A nanobody against a YwqK family antitoxin

A tryptophan, with its broad ring and hydrogen-bonding backbone, stands out among the strands of this binding site. It belongs to our target, a YwqK family antitoxin from Helicobacter sp. MIT 11-5569, and the binder is a 114-residue nanobody. Nothing here is measured; every structure and outcome is a computed prediction.

Target sequence: MMRVKFIYCLGIISVMAGCSSHIEEAKTMESYDNKQVEIPCKISKYGIEKEYHSNGKLKAEIGYNAKHQRHGATKVYYENGNLESLFCYQNGEPQGGKRYYESGALRMEVEFSNDNTKSFQKYYYENGNLKMERPLTKDGNKSWVINGILKEYNENGELKTATQYIMGEKQVK

Starting nanobody: QVQLVETGGGLVQPGGSLRLSCTASGFALSFYDTTWYRQAPGKQRELVAVIEAFGISTNYTDSVRGRFTISRDNTKNMVYLQMNSLKPEDTAVYYCNVSYSSSWGQGTQVTVSS

Numbering runs sequentially along each chain, without an antibody scheme. The nanobody's CDR1 lies against that tryptophan, target W144, while CDR2 reaches target R70, V76 and F87. Framework residues N74 and T75 rest on target Y123. All mutations are in the binder, and each round builds on the running best.

Round 1 tries Y100->F in CDR3, and predicted affinity stays about the same. Tyrosine packs on target S143, and phenylalanine keeps that contact while adding target K142. The hydroxyl seems dispensable in this setting. The starting design remains the running best.

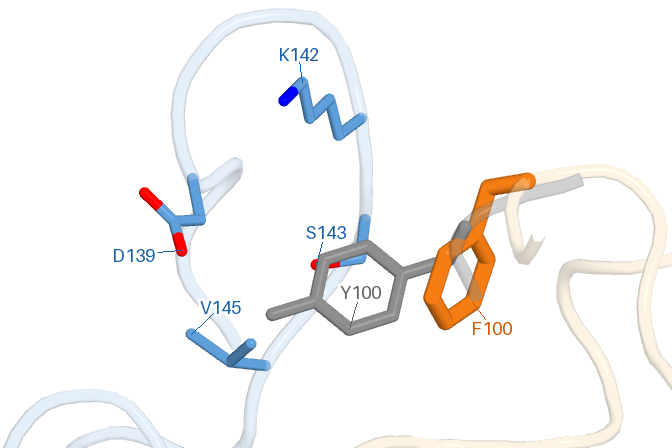
Y100->F beside target K142 and S143, with the old side chain gray, the new one orange and target residues blue. Here and below, any dashes link polar atoms that lie close in one sampled model; some don't hold up in repeat predictions, and the text doesn't count them.

In round 2, Y32->P in CDR1 is predicted to weaken binding. Tyrosine lies against target S143 and W144 and hydrogen bonds to the W144 backbone. Proline lacks both the reach and the hydroxyl, and makes no lasting contact. A new contact between binder F54 and target M108 evidently does not compensate.

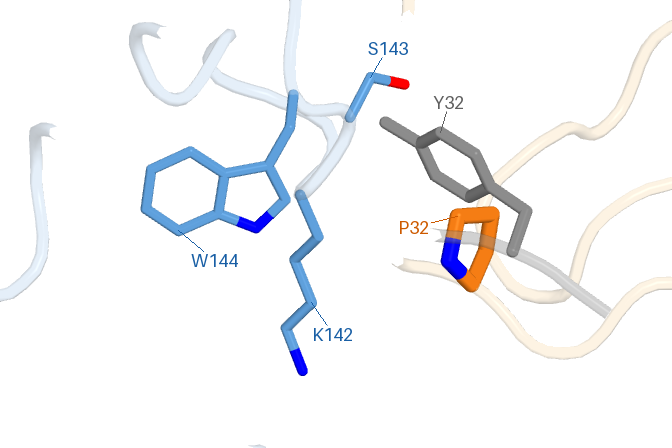
Y32->P near target K142, S143 and W144.

Round 3 makes Y32->F, and predicted affinity decreases sharply. No reliable pose emerges, so the new contacts are unknown. Only the hydroxyl is removed, which suggests that its bond to the target W144 backbone matters, although the contacts do not explain why phenylalanine fares worse than proline. Y32 stays.

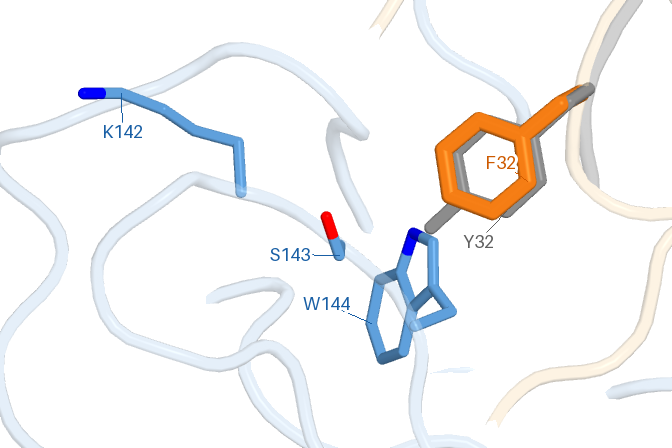
Y32->F, laid onto the earlier pose, near target S143 and W144.

Round 4 combines F27->L, Y32->F, I56->L and S57->T, and the variant is expected to be a much weaker binder. Beforehand, binder F27 packs on target V145, I56 packs on target V76, and S57 has no steady partner. The variant cannot be placed with confidence. Y32->F does comparable damage alone, so we learn little about the other three.

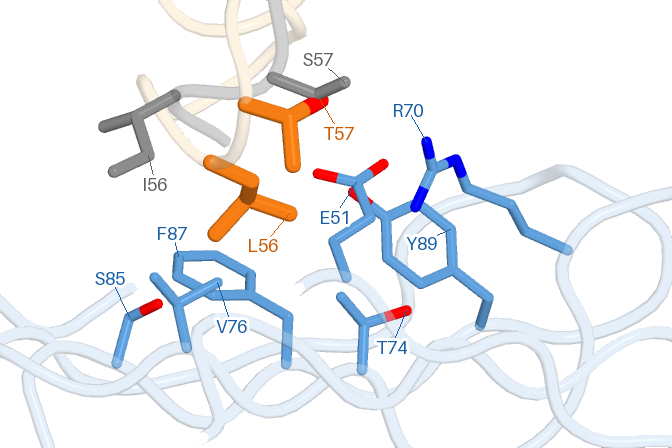
I56->L and S57->T near target E51, T74 and V76.

In round 5, S57->I in CDR2 is predicted to strengthen binding. Where serine makes no lasting contact, isoleucine packs on target V76. Covering a valine with a branched hydrocarbon shields nonpolar surface from water, the likely source of the gain, even though binder Y32 loses its packing on target S143. This becomes the running best.

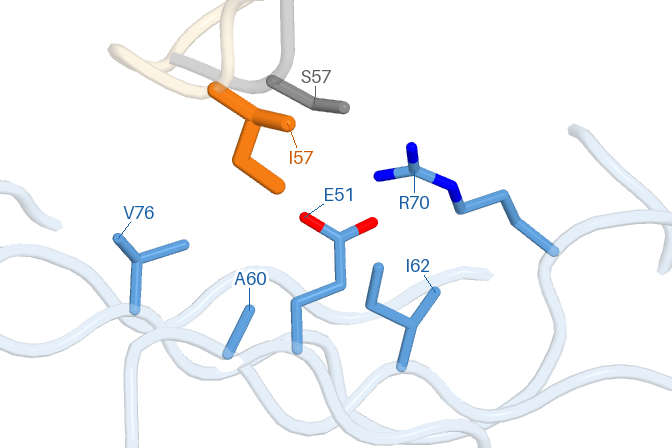
S57->I near target I62 and V76.

Round 6 brings Y32->F, E52->Y, F54->G and I56->V, which together are expected to hurt greatly. Position 32 loses its bond to target W144 and rests on target S143. Position 52 trades a salt bridge with target R70 for packing, although binder D33 now pairs with that arginine. Glycine leaves target F87 and P94 largely uncovered, while valine keeps isoleucine's contacts with target V76 and E84. The blame cannot be divided, and the set is dropped.

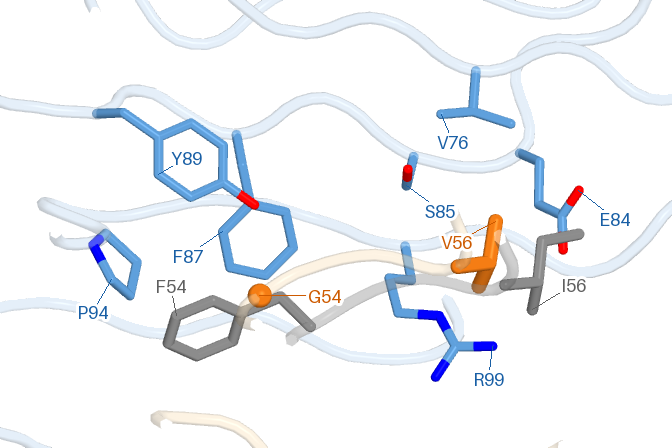
F54->G and I56->V near target V76, F87 and P94.

With G26->S, F31->L, Y32->E and I57->S in round 7, predicted affinity decreases steeply. No dependable pose is found. In the running best, G26 makes a backbone hydrogen bond with target I146, and F31 sits among target F112, S119, L136 and W144. Shrinking that ring may cost packing, but the set also removes Y32 and undoes the gain at 57, so no single cause stands out.

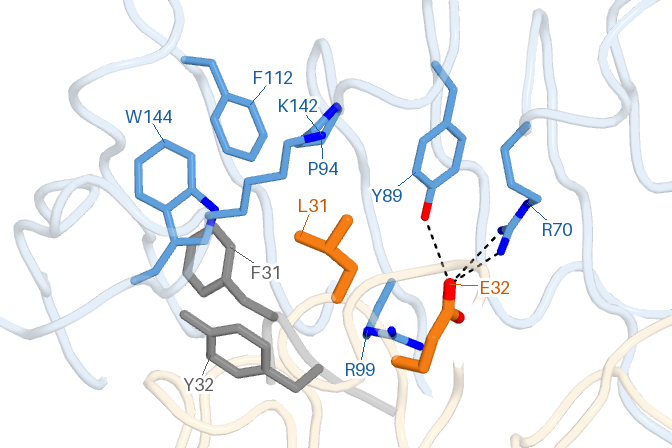
F31->L and Y32->E near target F112, K142 and W144.

Round 8 tests F27->Q in CDR1, which is expected to hurt. Glutamine still packs on target V145, but a polar amide is probably a poorer partner for valine than an aromatic ring. The backbone hydrogen bond between binder Q1 and target E169 also disappears. F27 is retained.

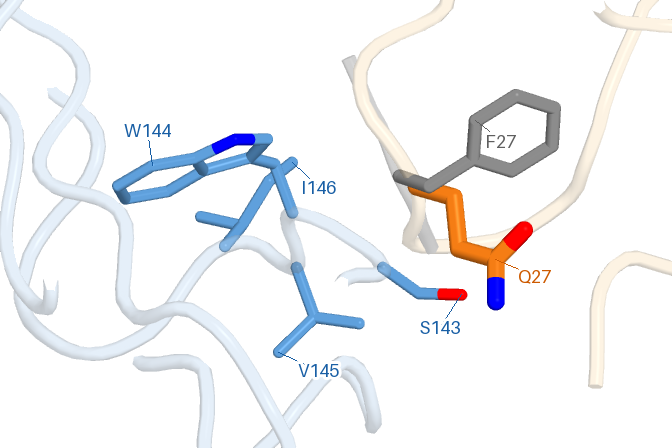
F27->Q near target W144, V145 and I146.

In round 9, F27->M, A28->F, F54->T and I56->V are predicted to weaken binding severely. The starting contacts include those of A28, which touches target L136 and pairs backbones with target W144. A bulky ring could crowd that spot, and threonine offers target F87 and P94 less surface than phenylalanine. Without a trustworthy pose for the variant, both ideas remain guesses.

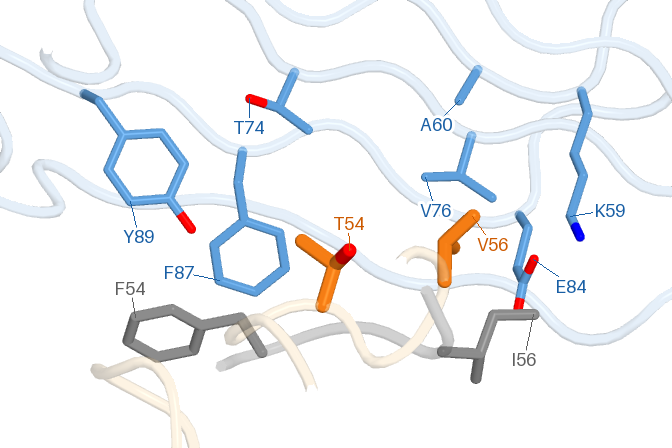
F54->T and I56->V near target V76, E84 and F87.

Round 10 makes S30->N, F54->S, I56->M and I57->V, giving what is expected to be a far weaker binder. Asparagine keeps serine's hydrogen bond to target Q121 and adds one to target Y123, and methionine still meets target V76 and E84. However, position 54 leaves target F87 and P94, and position 57 leaves target V76. The pose shifts, bringing binder R72 near the like charge of target R99. Lost packing and repulsion plausibly outweigh the extra bond.

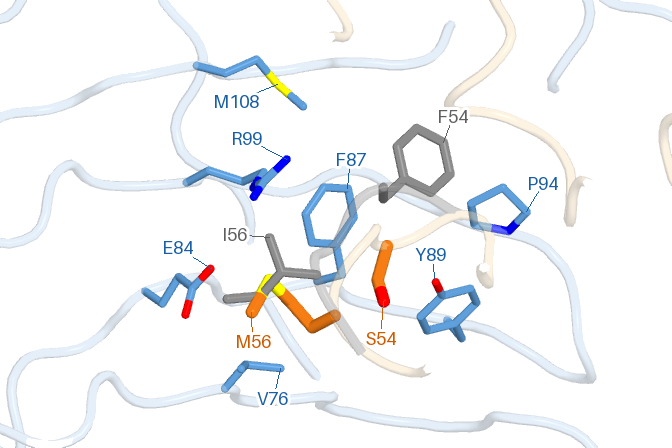
F54->S and I56->M near target V76, F87, P94 and R99.

For round 11, the mutations are F27->L, F31->L, F54->Y and T58->A, and predicted affinity decreases greatly. T58 only grazes target K59 beforehand, whereas each phenylalanine packs against nonpolar target surface. Altering those rings together may be too disruptive, but the variant's placement is too uncertain to tell. The round 5 design remains the running best.

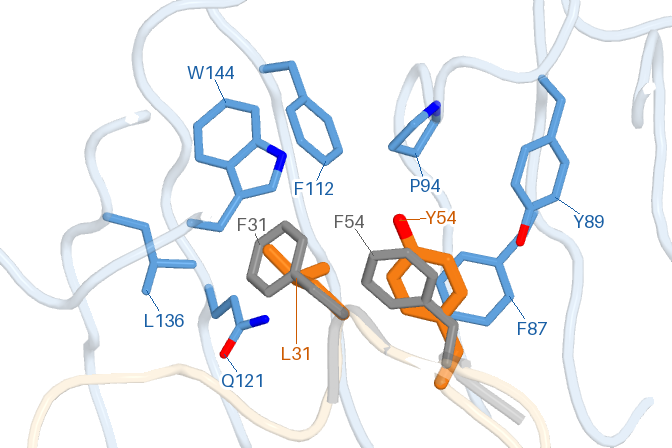
F54->Y and F31->L near target F87, P94, F112 and W144.

Round 12 tries G55->N in CDR2, and it is expected to help. Glycine merely brushes target R99, while asparagine packs on target V76. The pose shifts, binder I56 moves from target V76 to Y78, and binder Q1 loses its bond to target E169. The added side chain seems to let the loop cover more of the sheet. This is the new running best.

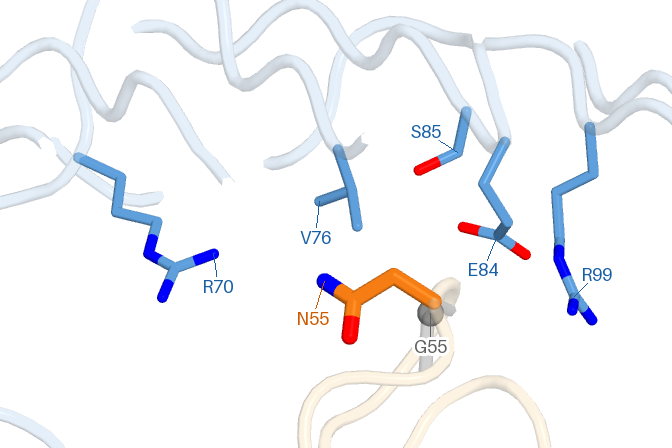
G55->N near target V76, S85 and R99.

In round 13, E52->D in CDR2 is predicted to weaken binding a great deal. Both acids form a salt bridge with target R70, and the only contact lost is binder I56 on target Y78. A shorter side chain may tug on this version of the loop, but the contacts hardly account for so large an effect. E52 stays in the running best.

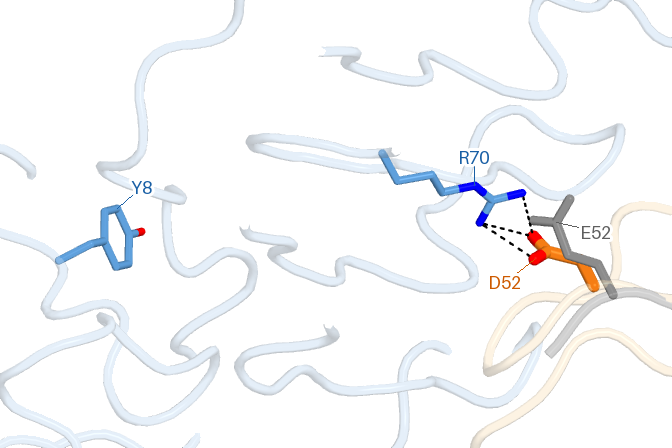
E52->D near target Y8 and R70.

Round 14 combines G26->K, A28->T, E52->D and I56->P, and predicted affinity increases. Position 26 gives up its backbone bond to target I146 for a salt bridge with target E169. Threonine preserves the backbone bond to target W144 and adds packing on target R134 and L136. Aspartate holds target R70, and position 56 moves from target Y78 and E84 to V76, E84 and R99.

The pose shifts too: binder F54 reaches target V110, binder N55 hydrogen bonds to target S85 and Y89, and binder F27 leaves target V145. No one mutation can take the credit, but E52->D, costly alone, is tolerated in this company, perhaps because the loop sits differently. All four are carried into the running best.

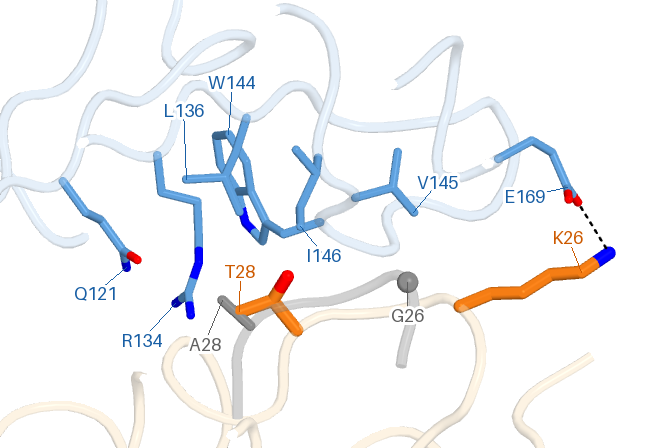
A28->T and G26->K near target R134, L136, W144 and E169.

Round 15 makes A53->P in CDR2, and the variant is expected to be a weaker binder. Neither residue has a steady target partner, so contacts offer no explanation. Proline may restrict the backbone awkwardly just before F54. Alanine is kept.

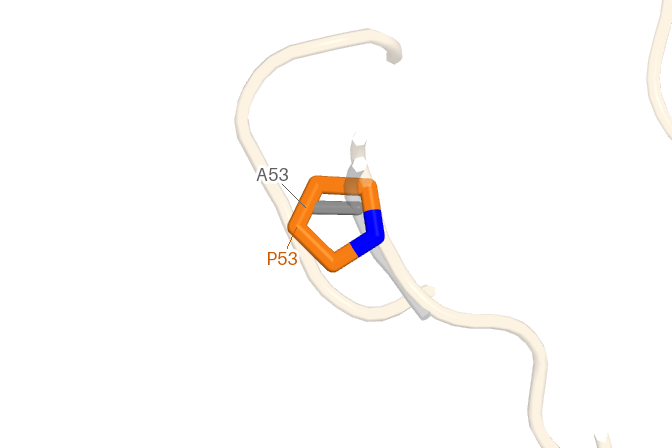
A53->P, with no target residue close enough to draw.

In round 16, P56->G is predicted to weaken binding drastically. Proline packs on target V76, E84 and R99, and glycine keeps none of these contacts. The pose shifts, and binder N55 loses its bonds to target S85 and Y89. Proline therefore seems both to supply surface and to hold its neighbor in position.

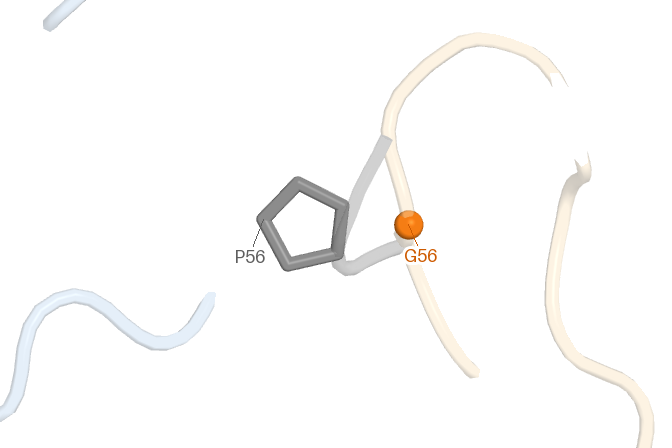
P56->G, with the old binder laid onto the new pose and no target residue close enough to draw.

The overall best is the round 14 design, which has a confidently modelled interface and is expected to be a much stronger binder than the start. It carries G26->K, A28->T, E52->D, G55->N, I56->P and S57->I.

Final nanobody: QVQLVETGGGLVQPGGSLRLSCTASKFTLSFYDTTWYRQAPGKQRELVAVIDAFNPITNYTDSVRGRFTISRDNTKNMVYLQMNSLKPEDTAVYYCNVSYSSSWGQGTQVTVSS

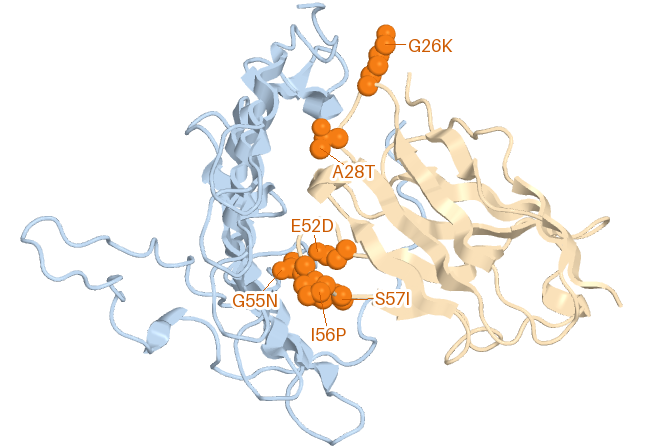
The whole final complex, with the target pale blue, the binder pale orange and side chains that differ from the start as orange spheres.

What does this target want? In CDR1, the predictions favor tyrosine at 32 and a backbone bond from 28, both engaging target W144, and phenylalanine over glutamine at 27. The best design also has F31 against target F112, L136 and W144, and K26 paired with target E169, though neither is tested alone.

In CDR2, they favor asparagine at 55 for target S85 and Y89, proline at 56 and isoleucine at 57 around target V76, and an acid at 52 for target R70, its best length depending on the surrounding residues. F54 covers target F87, P94 and V110, and is replaced only in sets that fare badly. The predictions argue against removing the hydroxyl at 32, shortening E52 on its own, placing proline at 53 or placing glycine at 56.